Changing a minibinder against a Methylobacteriaceae protein

The surface this binder covers consists of two helices and the short loop between them, with charged, polar and nonpolar side chains mixed together. It belongs to the target, a Methylobacteriaceae protein of unassigned function, possibly just one domain of it. The binder has 71 residues in three helices. Every structure and every effect on binding described here is computed, not measured.

Target sequence: MFRRPLSPTRLVRAAVLGAALLSTSTAAEARRAALRADVEGYAMAACLTRQDVPYLREQGHLWGNAILQRGHGSVEDWTTLADAVGAAAARQTMSMARGDGAVHDALKPMPLLFCHELVRSPAVRAAKVRAMRHLAPDYR

Starting binder: SIREELLEDARRDIAVLRRLDSRAARKHERWLQRLIAKVESGEISDDMDLDKQAFLARLGMRKVLRADARR

Predicted starting complex, target first:
Amino acid sequence: MFRRPLSPTRLVRAAVLGAALLSTSTAAEARRAALRADVEGYAMAACLTRQDVPYLREQGHLWGNAILQRGHGSVEDWTTLADAVGAAAARQTMSMARGDGAVHDALKPMPLLFCHELVRSPAVRAAKVRAMRHLAPDYR
Amino acid sequence: SIREELLEDARRDIAVLRRLDSRAARKHERWLQRLIAKVESGEISDDMDLDKQAFLARLGMRKVLRADARR
Repeated sequence: MFRRPLSPTRLVRAAVLGAALLSTSTAAEARRAALRADVEGYAMAACLTRQDVPYLREQGHLWGNAILQRGHGSVEDWTTLADAVGAAAARQTMSMARGDGAVHDALKPMPLLFCHELVRSPAVRAAKVRAMRHLAPDYR
Repeated sequence: SIREELLEDARRDIAVLRRLDSRAARKHERWLQRLIAKVESGEISDDMDLDKQAFLARLGMRKVLRADARR
């Protein structure tokens, strides 16, 4: 004597609930990834706008404006991050290297490396964490 | 001038934001108040920097008003 098998309706309901839970988890991961990408990008963009290279400043402005216009969150939250990046940039020494074929005294600035290192600094890492926390409700 | 227009627009926008009862409006109002202080102190004086600030101020207003309209 065998127990009754599960009804088709019960199997369909279980599958629908499982799919719904997976969909919400995947969507939440996508929103968190988008937030992190935007915060990382905005921090880098903020650093680039401060460099003494016109092309880099322009790219920083365009990148930051794209995040602001296509992204979420208040101008206040984003510019709070930008201000923290600016303060950190004012304290950090420019990254230098020898140029091609250059002798010892021909050091050249590396503003892209400077910005890469700056956005990974403790102060900017903390500012990015604060920005992600404040912006998270806007990325739901 | 760009400076005078920015300050006048920011003050007008603050008056609009104070009529809205929302967190987004209060956040943008605080941002505009800080902007006014920076411009009046001369911390921001270059025309290109002022133009960028004017863009941010307008964008913030659009975001706030759009959010308010959806309520």

Each candidate is made from the template, the best design so far, and compared with it. Changes are always in the binder, and the target's residues are marked as such.

1. Q: Binder R30 forms a salt bridge with target E76, F55 rests on target N65 and Q69, and L56 grazes target L68, V75 and T79. Does R30->K + F55->Y + L56->N strengthen predicted binding? A: No, it gets weaker, so the template stays. Y55 adds a hydrogen bond to target Q69 and N56 lies against target V75, but K30 holds no steady contact. The lost bridge or a polar group beside valine may outweigh the new bond.

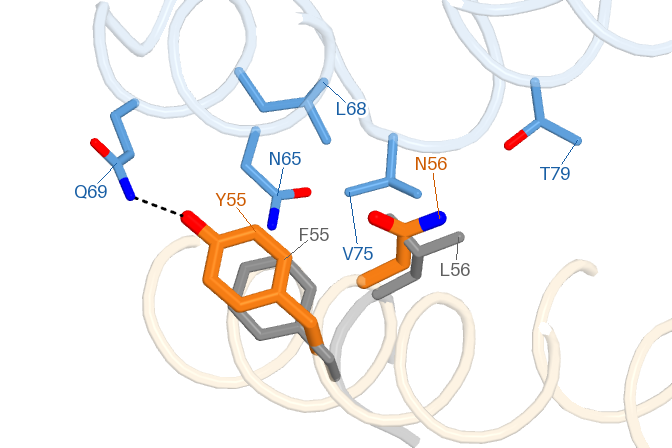
F55->Y and L56->N near target N65, L68, Q69, V75 and T79, with old side chains gray, new ones orange and target residues blue. These views use one predicted model apiece and draw its polar contacts as dashes; the description keeps to bonds found in a majority of the models.

2. Q: Binder L59 sits against target L68. Do you estimate that L59->A improves, impairs or maintains binding? A: It likely impairs it. A59 loses steady contact and, although F55 now meets target L68, the bridge from K27 to target D77 goes. Alanine seems too short to replace leucine's nonpolar packing.

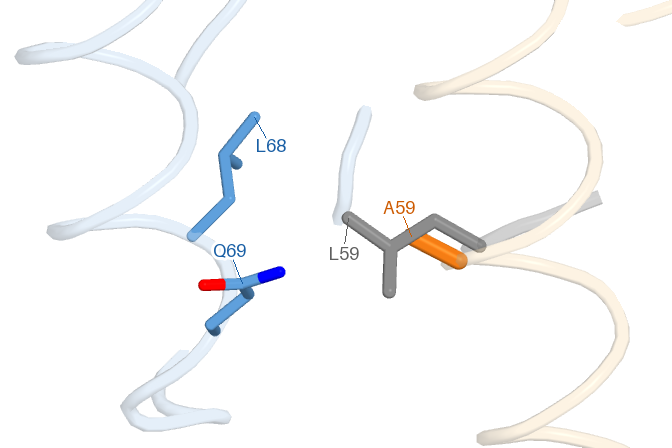
L59->A beside target L68 and Q69.

3. Q: Binder R34 pairs with target E76. What happens to binding when the binder carries R34->W? A: It probably deteriorates. W34 leans on target T79, but the pairing with E76 disappears, as does the bridge from K38 to target D83. The bulky ring may disturb this charged edge.

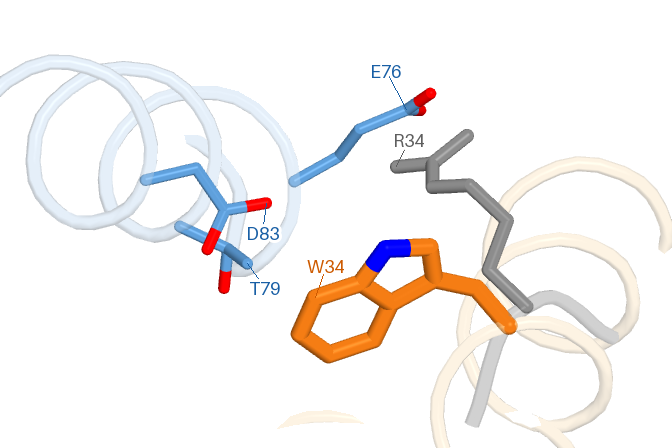
R34->W with target E76, T79 and D83.

4. Q: Binder W31 covers target V75, E76 and T79, hydrogen bonding to the last. F55 rests on target N65 and Q69, while K63 brushes target L68 and the loop from G71 to G73. Is W31->L + F55->H + K63->H beneficial, detrimental or neutral? A: Strongly detrimental in the prediction, which finds no reliable complex. Leucine lacks tryptophan's broad ring and hydrogen bond donor, a plausible cause, though the other changes may share the blame.

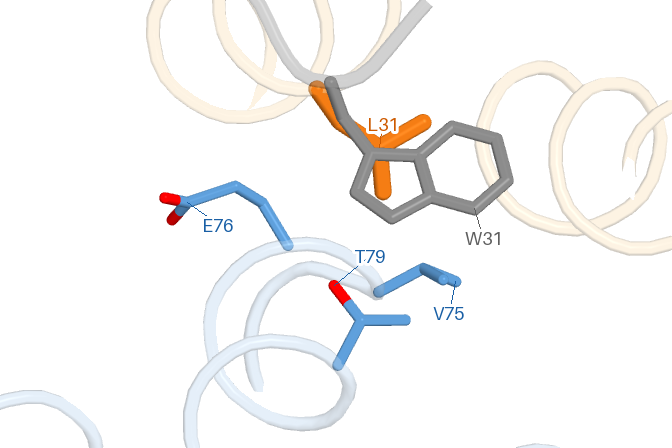
W31->L by target V75, E76 and T79.

5. Q: Binder K52 lies on target H61, F55 meets target N65 and Q69, and L56 skims target L68, V75 and T79. Would you expect K52->E + F55->M + L56->D to help the binder engage? A: No, it should greatly hinder engagement, and the binder's placement becomes uncertain. Burying aspartate near nonpolar side chains could be costly, but that change is not tested alone.

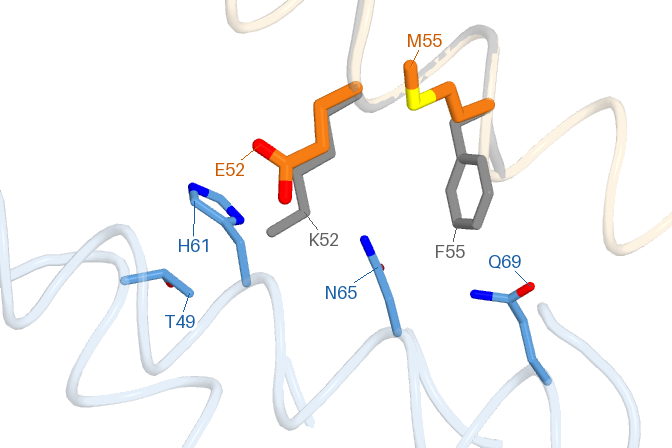
F55->M and K52->E, laid onto the template's pose, with target T49, H61, N65 and Q69.

6. Q: Binder K27 touches target E76 and bridges to target D77, L59 meets target L68, and G60 lies just at target V75. After K27->T + L59->F + G60->V, does the binder bind more or less avidly? A: Far less avidly, the model suggests, with no dependable docking. Crowding at 59 and 60 or the lost charge at 27 might be responsible.

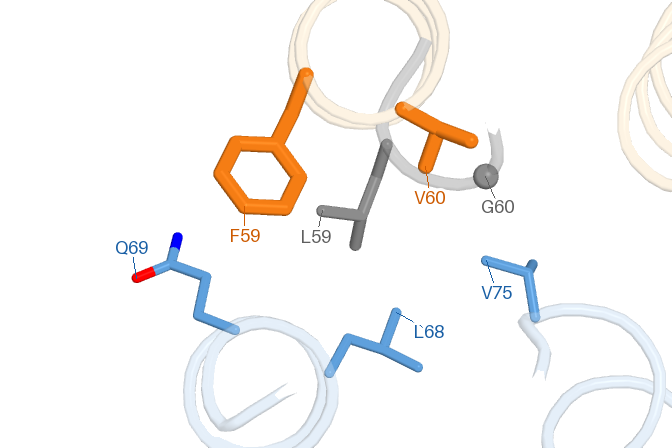
L59->F and G60->V near target L68, Q69 and V75.

7. Q: Binder R34 makes its salt bridge with target E76. Does R34->M strengthen predicted binding? A: No, it stays about the same, and the template is kept. M34 has no lasting contact, while D46 gains a bridge to target R57. The bridge from 34 thus looks dispensable, suggesting that tryptophan's problem there is its bulk.

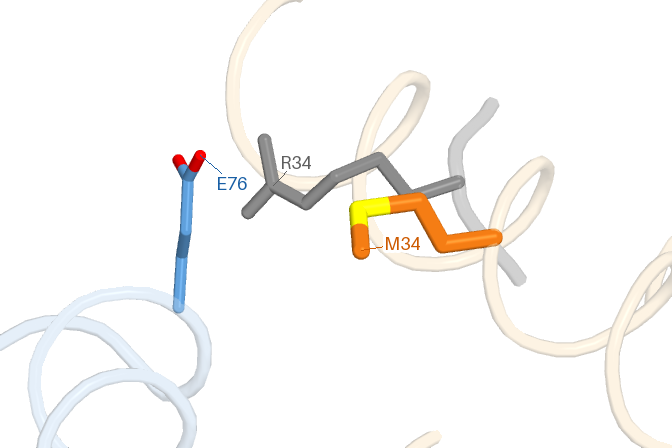
R34->M beside target E76.

8. Q: Binder K38 pairs with target D83. Would you estimate that K38->F improves, impairs or maintains binding? A: It likely impairs it severely, leaving no credible bound arrangement. Phenylalanine cannot balance aspartate's charge, so this spot appears to favor a positive partner.

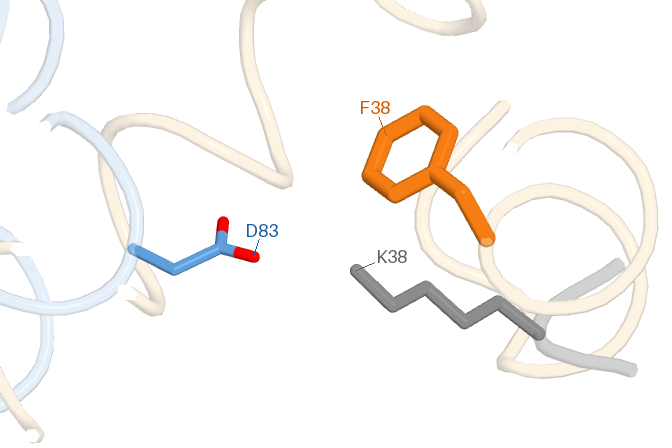
K38->F, laid onto the template's pose, beside target D83.

9. Q: Binder D13, in the first helix, has no steady target contact. What happens to binding with D13->F? A: It probably stays level, and the change is not kept. F13 makes no lasting contact either, which may explain why so different a side chain is tolerated.

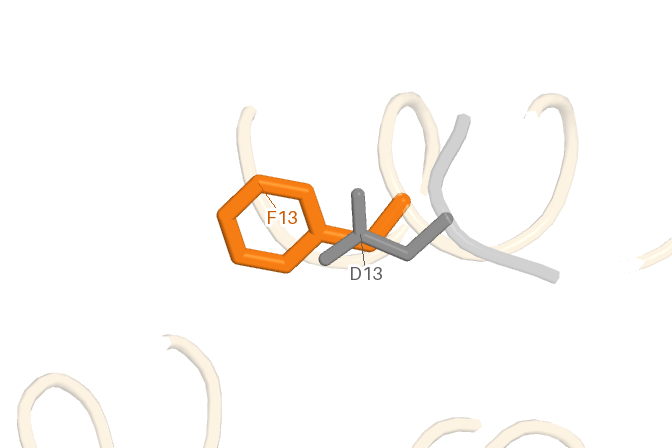
D13->F, with no target residue close enough to draw.

10. Q: Binder R12 and D68 make no regular target contact, while K27 touches target E76 and pairs with target D77. Which label fits R12->S + K27->R + D68->E: beneficial, detrimental or neutral? A: Very detrimental, as modelled, with no trustworthy complex. Arginine keeps the positive charge at the only contacting position changed, so the contacts offer no clear explanation.

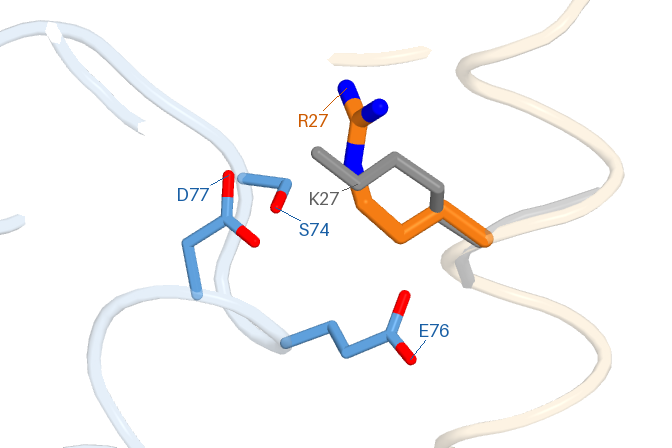
K27->R, laid onto the template's pose, with target S74, E76 and D77.

11. Q: Binder R19, in the first helix, holds no steady contact with the target. Would you expect R19->G to help engagement? A: Yes, it should help, and this candidate becomes the template. G19 makes no contact itself, but M48 now meets target E58 and F55 meets target L68, while K27 loses its bridge to target D77. The gain seems indirect, perhaps from a shift in how the helices sit.

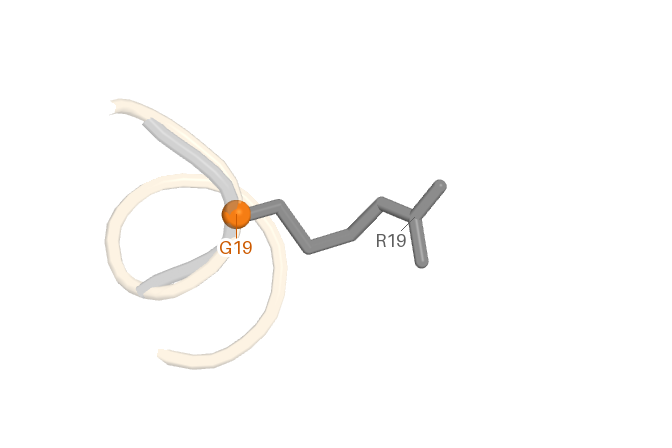
R19->G, with the old binder laid onto the new pose and no target residue close enough to draw.

12. Q: In this template, binder K52 lies on target H61 and N65 and hydrogen bonds to N65. Q53 has no steady contact, and L56 presses on target L68 and V75. After K52->H + Q53->W + L56->A, is binding more or less avid? A: Much more avid, the model suggests, and all these changes pass into the new template. H52 contacts target H61 and L62, and its backbone bonds to target N65. W53 lies against target H61 and T79, while A56 only grazes the surface. K27, R30 and D46 gain bridges to target D77, E76 and R57 respectively, though F55 leaves target L68 and L59 leaves target V75. The large ring spanning both target helices, with less bulk at 56, may seat the binder better, but no single change can be credited.

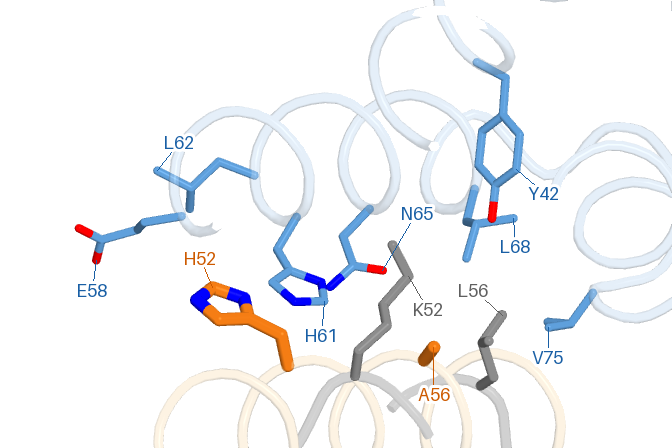
K52->H and L56->A among target Y42, E58, H61, L62, N65, L68 and V75.

13. Q: Binder M48, at the start of the third helix, rests on target R57 and E58. Does M48->P strengthen predicted binding? A: No, it gets much weaker. P48 merely brushes target H61. H52 gains a hydrogen bond to target N65 but leaves target L62, and the bridges from R30 to target E76 and D49 to target R57 vanish. Proline's short, rigid ring probably cannot supply methionine's reach.

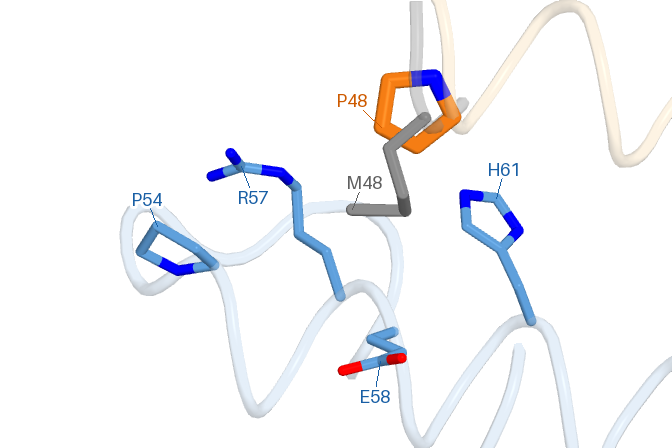
M48->P near target P54, R57, E58 and H61.

14. Q: Binder R34 lies along target E76 and pairs with it. D49 rests on and bridges to target R57 and hydrogen bonds to target H61, while L59 contacts target L68 and Q69. What is your estimate: does R34->K + D49->E + L59->M improve, impair or maintain binding? A: It likely impairs it greatly. K34 hardly reaches target E76, E49 only rests on target H61, and M59 retains just target Q69. H52 gains a bond to target N65, but R30 and D46 lose their bridges. Every charge is preserved, so side chain geometry may be at fault.

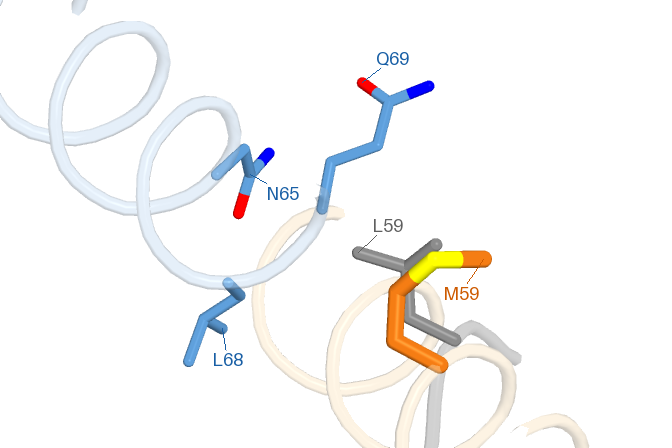
L59->M with target N65, L68 and Q69.

15. Q: Binder D49 engages target R57 and H61, A56 skims target N65, L68 and V75, and K63 hydrogen bonds to the backbone of target G71 and G73. What happens to binding with D49->Q + A56->E + K63->M? A: It probably deteriorates sharply, and no convincing complex emerges. Glutamine cannot form a salt bridge, glutamate brings charge to a largely nonpolar spot, and methionine cannot donate side chain hydrogen bonds. Any of these could matter.

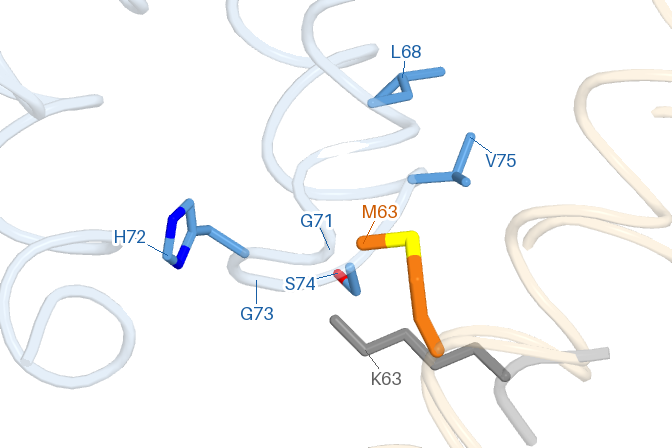
K63->M by target L68, G71, H72, G73, S74 and V75.

16. Q: Binder D49 pairs with target R57 and hydrogen bonds to target H61. Is D49->E alone beneficial, detrimental or neutral? A: Highly detrimental, by prediction. E49 touches target H61 but makes neither polar link, and D46 also loses target R57. One extra methylene apparently misplaces the carboxylate, which could suffice to explain candidate 14.

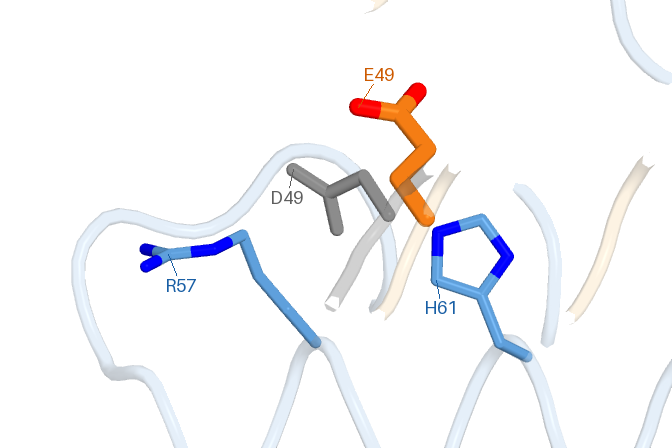
D49->E beside target R57 and H61.

17. Q: Binder H52 contacts target H61 and L62, with a hydrogen bond from its backbone to target N65. Would you expect H52->L to help engagement? A: No, predicted engagement is essentially unaffected, so the template stays. L52 rests on target E58 and H61 and keeps the backbone bond, suggesting that histidine's ring is not required.

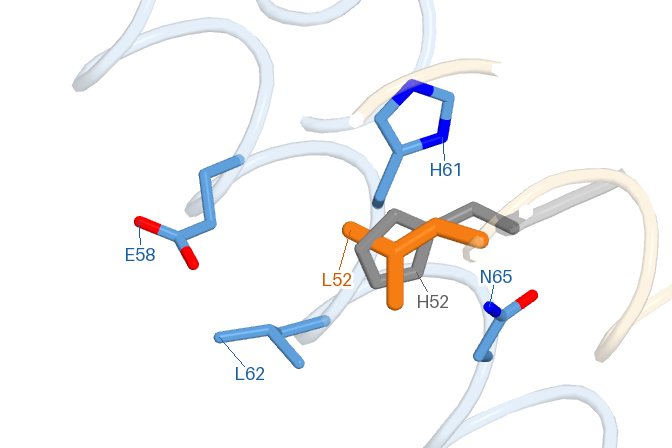
H52->L with target E58, H61, L62 and N65.

18. Q: Binder I2, near the start of the chain, has no steady target contact. After I2->L, is binding more or less avid? A: Far less avid, in the model. L2 makes no contact either, while H52 gains a bond to target N65 and R30 loses its bridge to target E76. These shifts do not readily explain so large a drop.

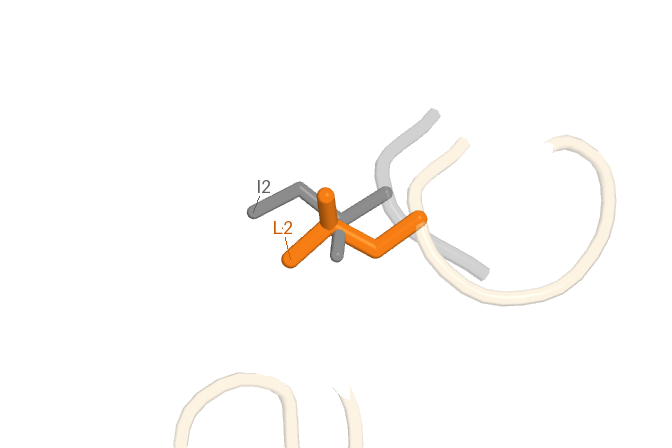
I2->L, with no target residue close enough to draw.

19. Q: Binder H52 sits on target H61 and L62, its backbone bonded to target N65. Does H52->R strengthen predicted binding? A: No, it stays about the same, and the template is unchanged. R52 keeps these contacts and adds a salt bridge to target E58. That pair may gain little over each charge's interaction with water.

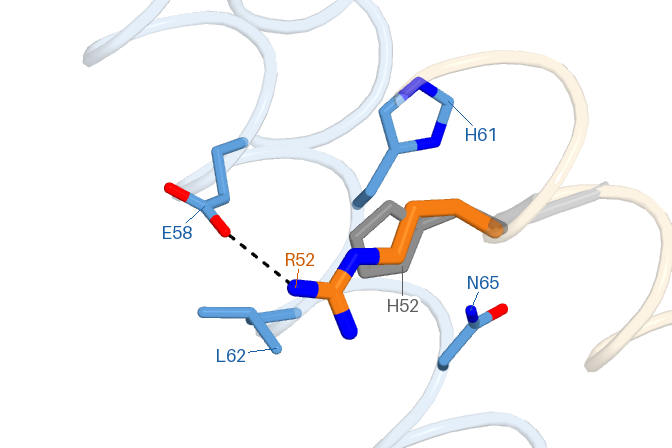
H52->R with target E58, H61, L62 and N65.

The best design is candidate 12, carrying R19->G + K52->H + Q53->W + L56->A. Its modelled interface is confident, and its predicted binding is far better than that of the starting binder.

Final binder: SIREELLEDARRDIAVLRGLDSRAARKHERWLQRLIAKVESGEISDDMDLDHWAFAARLGMRKVLRADARR

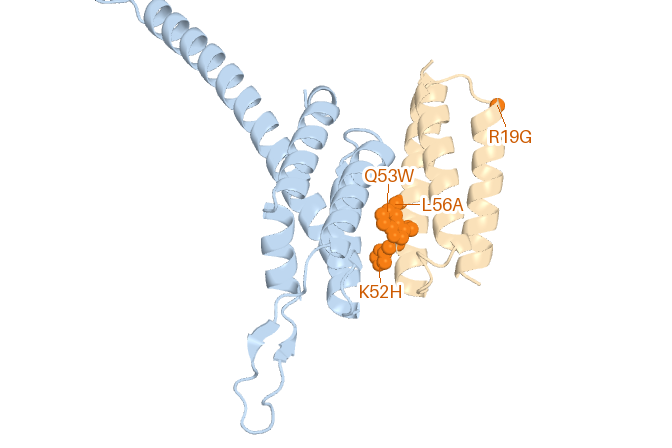
The whole final complex, with the target pale blue, the binder pale orange and side chains that differ from the start as orange spheres.

What does this target want from a binder? The predictions favor broad aromatic rings at binder positions 31 and 53, covering target V75, T79 and H61, with a small residue at 56, though these positions change only in combinations. They favor methionine at 48 against target R57 and E58, and leucine at 59 against target L68. The best design also keeps F55 on target N65 and K63 bonded to the target's loop.

Around that core, the predictions favor complementary charges: binder K27, R30 and K38 facing target D77, E76 and D83, and binder D46 and D49 facing target R57. At 49 the short reach of aspartate seems essential. Position 52 accepts histidine, leucine or arginine, and 34 tolerates methionine in the starting design.

The predictions argue against tryptophan at 34, phenylalanine at 38, proline at 48, glutamate at 49 and alanine at 59. Even positions away from the target deserve care, since they favor glycine at 19 and isoleucine over leucine at 2.